# Mutating a minibinder against an archaeal nucleotidyl transferase domain protein

The target was a polymerase nucleotidyl transferase domain-containing protein from Archaea.

Target sequence: MKPAKTLYPNQEEIHKRILSFIETQLVPEVSEAYLTGSVVRREFGRYVEEYHGHNGSDIDLVVMINKEYIPKAWKNLNTEKTWFDLYSGGKIEIEGIYHQLDLLVVKEGMESFAVQRMNDLGWIVEKVR

Starting binder: QSIDVDALSDDEVDRLGREVLDREHEAMLRALRAKGASKAELQKLQQEHQQQQQERASLSSEEKRERLYRVSKPLRGFLQ

The two are predicted to dock like this:
Amino acid sequence: MKPAKTLYPNQEEIHKRILSFIETQLVPEVSEAYLTGSVVRREFGRYVEEYHGHNGSDIDLVVMINKEYIPKAWKNLNTEKTWFDLYSGGKIEIEGIYHQLDLLVVKEGMESFAVQRMNDLGWIVEKVR
Amino acid sequence: QSIDVDALSDDEVDRLGREVLDREHEAMLRALRAKGASKAELQKLQQEHQQQQQERASLSSEEKRERLYRVSKPLRGFLQ
């Protein structure tokens, strides 16, 4: 059962900190990046108890980068394979809780499809690169 | 409307995982056809989809649930 999540009270401050963190995580070879998920929905927070190894919201970022430039530090999560591969990046500490960066690395040749698909799926996205 | 994957039965996890792959495959196929992709390109996508479904079918229910959990987090709209 998914635990309850307590939202951080200052979502705008959290958002700014997350944008700064993202800049430390992106390599120059990332040509486009789109922030989505609970950060952009203003639902970023911490779980009352650990859930699937996570203590709170993840940072969800869709990135366009050629396969050869994917940083070694990004770990492939071996999930269901669609128009992207899911990786985990670094973590940011907010209020004593570590929050993981999840990277949706768009498969080469699917870049225009991915942008259209995010829109068709009704995702709220913020282009950050 | 987040779905709690832990609350789903094993049969529901199996079905939703298959449906996610099918739905995204159909969307990719439509987009490639609209761009005039060759028959070879379309066949390659189809073969990859079949291989993904075969690989998924060999997973335990626990493995299927963990994969669905990972997909459901970034893909909120996938799971209806």

All structures and outcomes described here were predicted by a model, and none was measured in an experiment.

## 1. L21R

L21R made essentially no predicted difference, and the starting design remained the incumbent. Leu21, in the binder's first helix, lay against the target's Glu80. Arginine kept that contact and added a salt bridge, pairing its positive charge with the glutamate's negative one. The contacts did not explain why this brought no benefit.

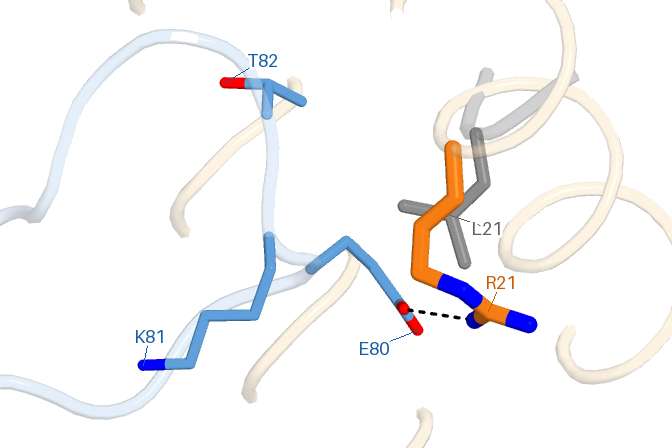
L21R beside target Glu80, Lys81 and Thr82, with the old side chain in gray, the new one in orange and target residues in blue. In every panel, a dashed line is a polar contact in that particular model; the discussion ignores those that don't recur across predictions.

## 2. E24Y

E24Y produced a large predicted loss. Glu24, also in the first helix, had touched the target's Thr82, hydrogen-bonded to Trp83 and formed a salt bridge with Arg117. With tyrosine there, the binder could not be placed reliably on the target. Either the missing charge or the bulky ring may have been responsible.

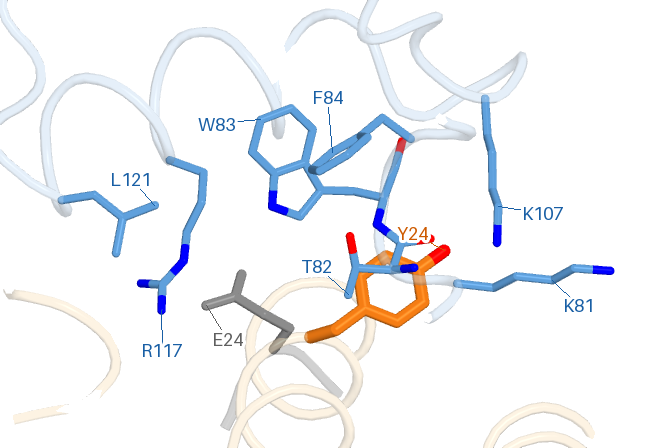
E24Y overlaid on the incumbent's pose, near target Thr82, Trp83 and Arg117.

## 3. E24Q/L75A

The predicted loss for E24Q/L75A was large, and the variant had no trustworthy binding arrangement. Glutamine preserved the approximate shape of the binder's Glu24 without its charge. Alanine shortened Leu75, which had reached from the loop after the third helix to the target's Phe84 and Trp123. The effects of removing a charge and trimming a hydrophobic side chain could not be separated.

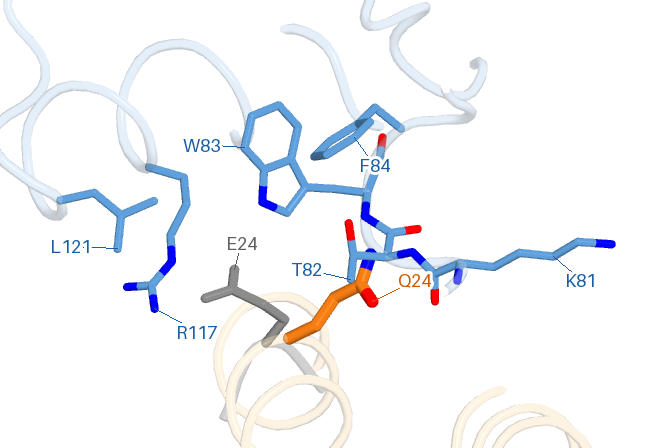
E24Q overlaid on the incumbent's pose, with target Thr82, Trp83, Phe84 and Arg117.

## 4. R56G/R70A

Together, R56G/R70A gave a large predicted loss. Arg56, in the binder's second helix, had formed a salt bridge with the target's Glu80, whereas glycine made no consistent contact. Arg70, in the third helix, had hydrogen-bonded to the backbone of target Leu77 and rested on Thr79, while alanine only grazed Thr79 and Leu86. Both mutations probably loosened the hold on the same target loop, and glycine may also have destabilized its helix.

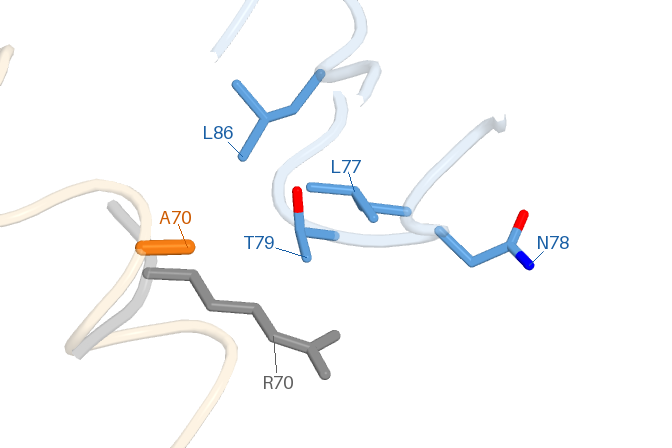
R70A with target Leu77, Asn78, Thr79 and Leu86.

## 5. E24R/Y69L

E24R/Y69L came out as a large predicted loss, with no dependable model of the complex. In the incumbent's arrangement, arginine at binder position 24 would have faced the target's Arg117, turning attraction into repulsion. Leucine also removed the ring of Tyr69, which had joined the third helix to target Tyr51 and His52. Either could have contributed.

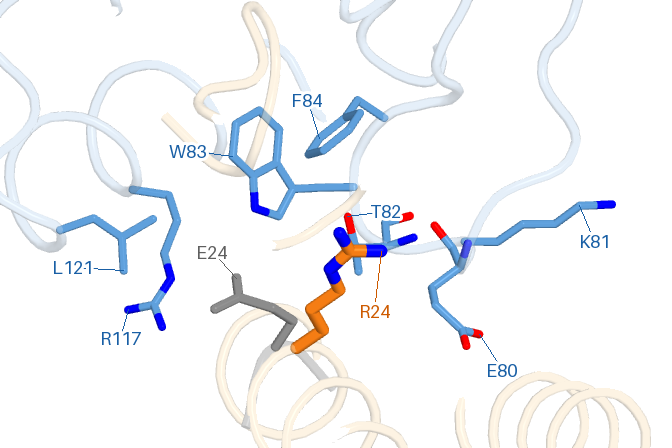
E24R overlaid on the incumbent's pose, near target Glu80, Thr82, Trp83 and Arg117.

## 6. A27L/Q52D

A27L/Q52D delivered a predicted gain and became the incumbent, so both mutations were carried forward. Leu27, in the first helix, met the same target residues as alanine had, Phe113 and Arg117, but offered more nonpolar surface to bury. Asp52, in the second helix, stayed against target Lys81 and gave up glutamine's hydrogen bond to its backbone. Fuller hydrophobic packing or a negative charge near the lysine might have helped, but neither mutation was tested alone.

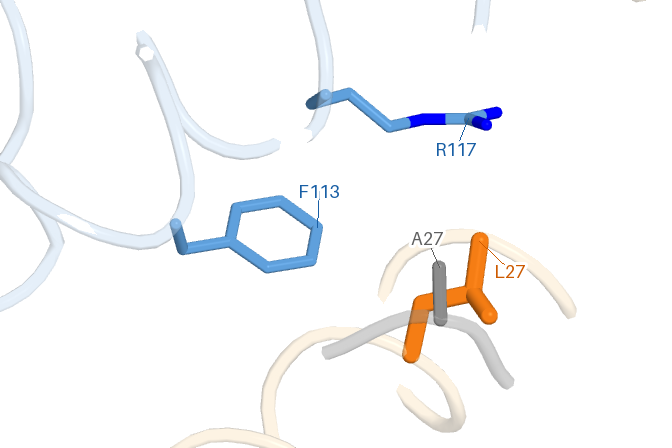
A27L beside target Phe113 and Arg117.

## 7. D4L/A31Q

Against the new incumbent, D4L/A31Q showed a large predicted loss, and its placement on the target was uncertain. Asp4, in the binder's opening loop, had only brushed target Met1, while Ala31 in the first helix had sat against target Phe113. A longer, polar glutamine may have fitted poorly beside that ring, although a cost from Leu4 could not be excluded.

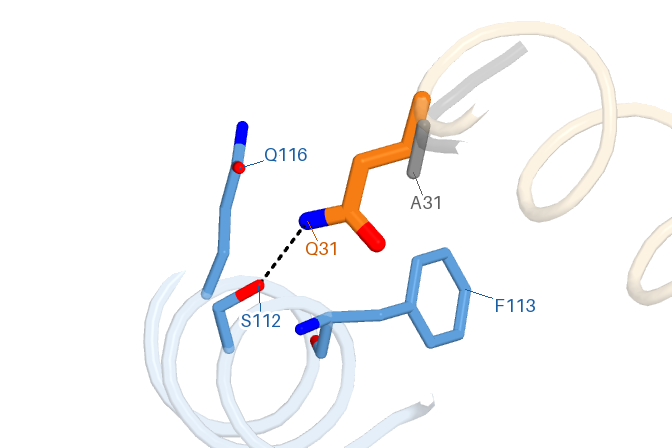
A31Q with target Ser112, Phe113 and Gln116.

## 8. L21F/A31L

A large predicted loss followed from L21F/A31L, which enlarged two side chains on the first helix. Phe21 contacted the target's Glu80 and Thr82 in place of Lys81, and Leu31 still met target Phe113. Elsewhere, binder Glu24 lost its packing against target Thr82, and binder Arg67 lost a backbone hydrogen bond with target Glu80. The added bulk may have disturbed how the binder sat on that loop.

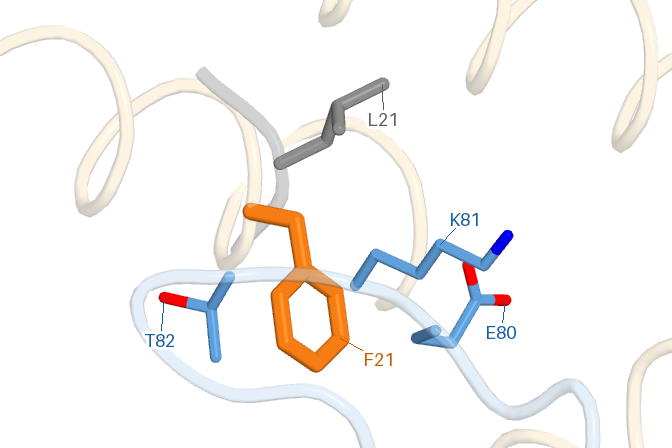
L21F beside target Glu80, Lys81 and Thr82.

## 9. E24L/V71Y

E24L/V71Y suffered a large predicted loss and yielded no credible docked structure. Leucine could supply neither Glu24's hydrogen bond to target Thr82 nor its salt bridge to Arg117. In the binder's third helix, tyrosine put a large ring where the compact Val71 had fitted against target Thr79 and Glu80. Lost polar bonds and crowding were both plausible causes.

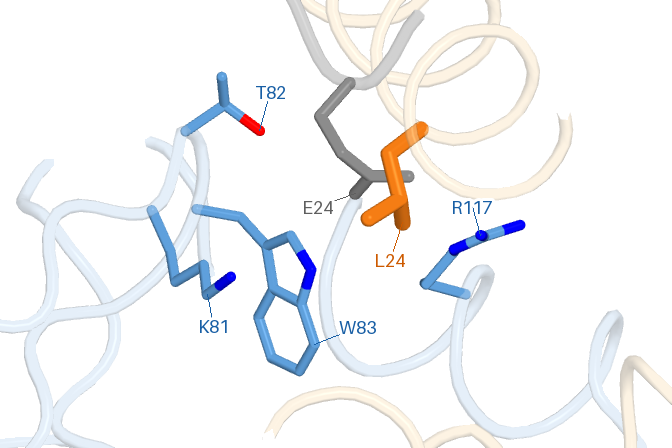
E24L with target Lys81, Thr82, Trp83 and Arg117.

## 10. E24D/E66K

For E24D/E66K, the result was a large predicted loss. The binder's Asp24 kept the negative charge on a shorter side chain, but paired with target Lys107 instead of Arg117 and hydrogen-bonded to the backbones of Thr82 and Trp83. In the third helix, Glu66 had made a marginal contact with target His52, which lysine did not maintain. The changed salt bridge may have mattered, as may the charge reversal at position 66.

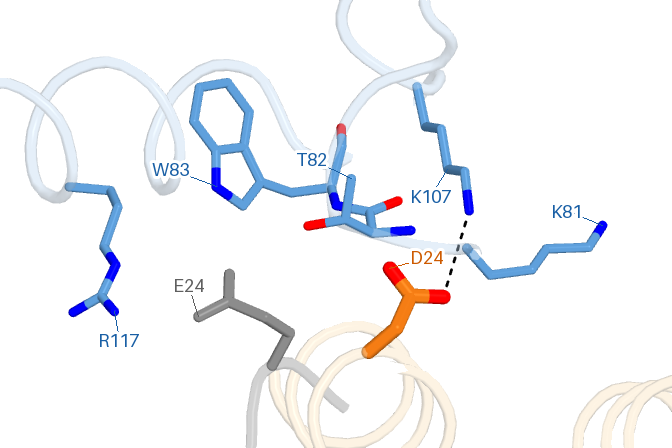
E24D with target Thr82, Trp83, Lys107 and Arg117.

## 11. R67Y

R67Y alone was enough for a large predicted loss. Arg67, in the third helix, had stretched along target Asn78, Thr79 and Glu80, with a hydrogen bond between its own backbone and that of Glu80. Tyrosine still touched Thr79 and Glu80, but the Asn78 contact and the backbone bond disappeared, as did the salt bridge from binder Arg56 to Glu80. The flexible arginine apparently suited this loop better than a rigid ring, despite lying near the target's positively charged Lys81.

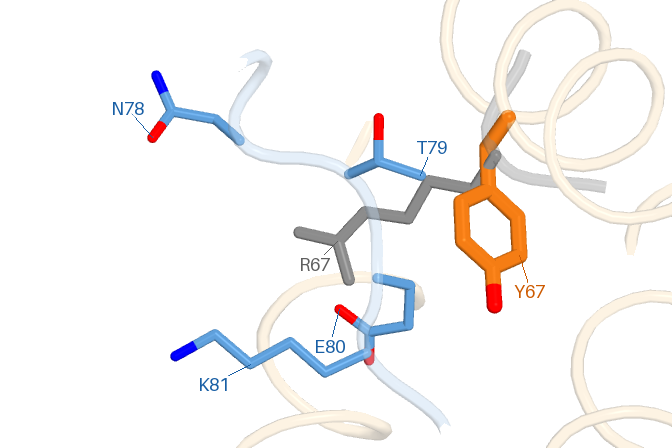
R67Y along target Asn78, Thr79, Glu80 and Lys81.

## 12. E24Q

Tried by itself, E24Q led to a large predicted loss. The binder's Gln24 hydrogen-bonded to the backbones of target Thr82 and Trp83 but could form no salt bridge with Arg117. The binder shifted, taking its Leu27 off Arg117 and its Met28 off Thr82 and Trp83. Because glutamine and glutamate are nearly the same size, this suggested that the charge helped to position the first helix.

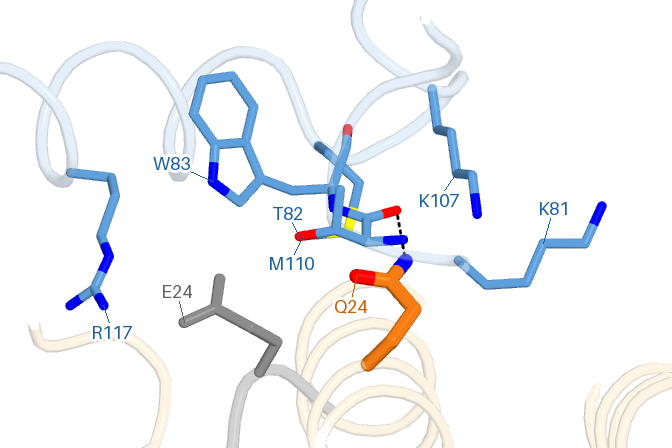
E24Q with target Lys81, Thr82, Trp83 and Arg117.

## 13. E24D/M28F

E24D/M28F registered a large predicted loss. This time the binder's Asp24 retained both the hydrogen bond to target Thr82 and the salt bridge with Arg117, though it no longer nestled against Thr82. One helical turn away, Met28 had fitted among target Thr82, Trp83, Met110 and Phe113, and phenylalanine reached only the last two. Keeping the salt bridge was therefore not sufficient, and the shorter acid, the stiffer ring or both may have spoiled the fit.

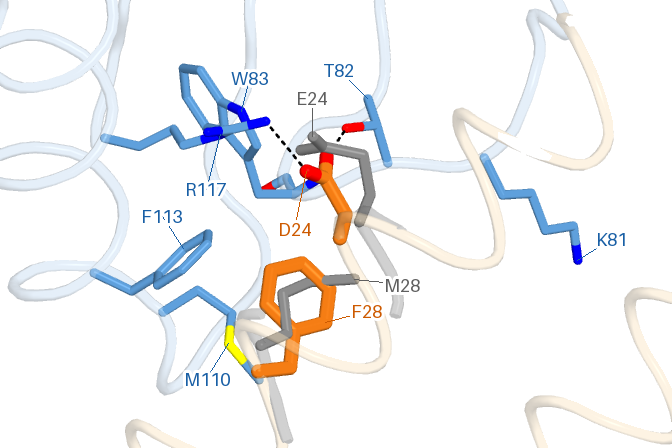
E24D/M28F with target Thr82, Trp83, Met110, Phe113 and Arg117.

## 14. L32F/K73I

With L32F/K73I came a large predicted loss. Phe32, in the first helix, touched target Met110 just as leucine had. Lys73, in the third helix, had formed a salt bridge with target Asp58, whereas isoleucine found no lasting partner. Removing a positive charge from beside an acidic residue was the more obvious explanation, but the variant did not isolate it.

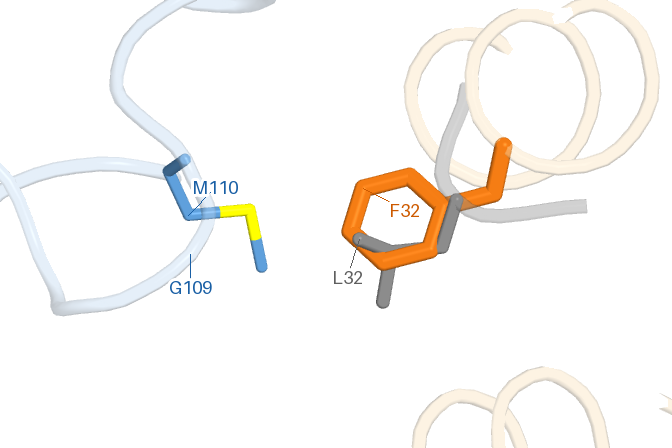
L32F beside target Gly109 and Met110.

## 15. E24H

E24H resulted in a large predicted loss. The binder's His24 lay against target Lys81, Thr82 and Lys107, hydrogen-bonding to Lys107 and the Thr82 backbone, but the Arg117 salt bridge was gone. As with glutamine, binder Leu27 left Arg117 and binder Met28 left target Thr82 and Trp83. Hydrogen bonds from a mostly neutral side chain did not seem to replace the glutamate's anchoring.

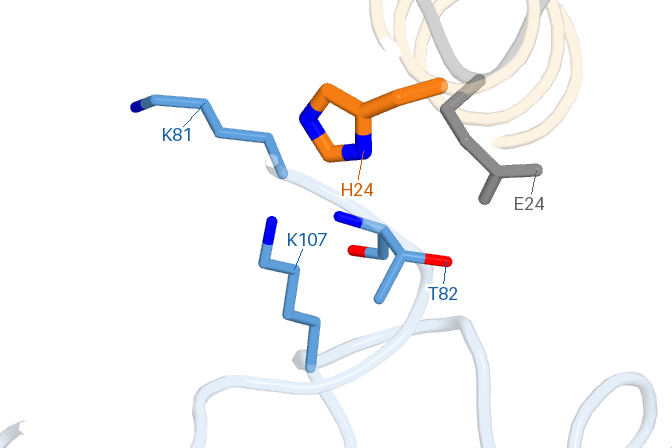
E24H with the incumbent overlaid on the variant's pose, near target Lys81, Thr82 and Lys107.

## 16. P74Y

P74Y earned a predicted gain and joined A27L/Q52D in the incumbent. Pro74, at the end of the third helix, had contacted target Phe84, Leu104 and Trp123. Tyrosine gave up a backbone hydrogen bond to Trp123 but kept those neighbors, extended to target Leu86 and Asp60, and hydrogen-bonded to Asp60. It probably suited this site because its ring could cover the hydrophobic surface while its hydroxyl met the adjacent acid.

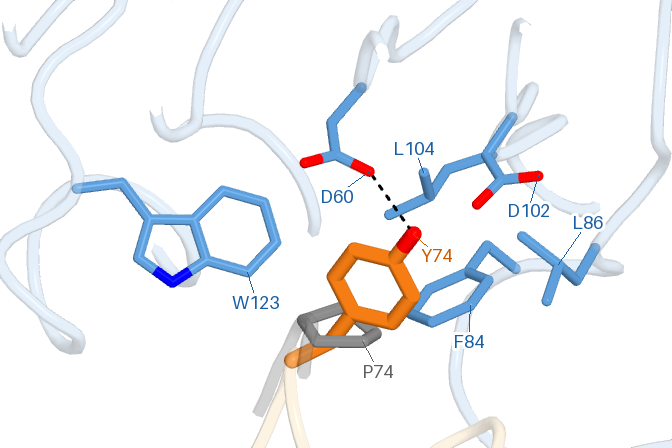
P74Y among target Asp60, Phe84, Leu86, Leu104 and Trp123.

## 17. Y74S

Y74S brought a predicted loss, so the binder kept Tyr74. Serine hydrogen-bonded to both Asp58 and Asp60 of the target, but gave up the contacts with Phe84, Leu86, Leu104 and Trp123. A hydroxyl alone was apparently not enough, which pointed to the ring as an important part of tyrosine's contribution.

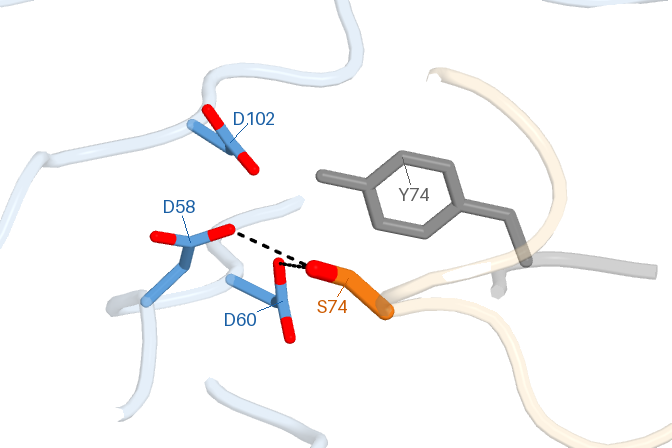
Y74S with the incumbent overlaid on the variant's pose, near target Asp58, Asp60 and Asp102.

## The final design and what the predictions favored

The best design was A27L/Q52D/P74Y, a large predicted gain over the start, with a confidently modelled interface.

Final binder: QSIDVDALSDDEVDRLGREVLDREHELMLRALRAKGASKAELQKLQQEHQQDQQERASLSSEEKRERLYRVSKYLRGFLQ

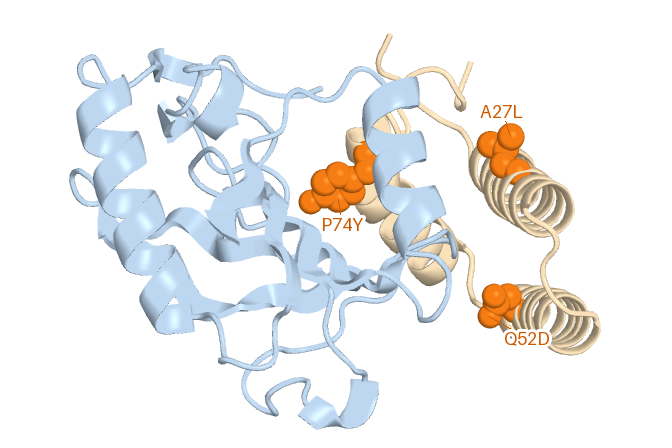
The whole final complex, with the target in pale blue, the binder in pale orange and the A27L/Q52D/P74Y side chains as orange spheres.

On the binder's first helix, the predictions favored glutamate at position 24, bonded to target Thr82 and Arg117. Every variant that replaced it showed a large predicted loss, although only tyrosine, glutamine and histidine were tested alone. Beside it, the nonpolar Leu27, Met28, Ala31 and Leu32 covered target Met110 and Phe113. Leu27 shared its gain with Asp52, while variants that enlarged position 28, 31 or 32 all lost, each alongside another mutation.

Along the target loop from Leu77 to Lys81, the favored binder kept long, flexible arginines at positions 56, 67 and 70 and a compact valine at 71. At the end of the third helix, it placed a positive Lys73 against target Asp58, Asp60 and Asp102, and Tyr74 across the neighboring hydrophobic patch.

The predictions argued against neutralizing binder Glu24, replacing those basic residues, or shrinking Tyr74 to a small polar side chain. An extra salt bridge at position 21 added nothing discernible. The clearest support was for preserving the existing charge pairs while giving position 74 both an aromatic ring and a hydrogen-bonding tip.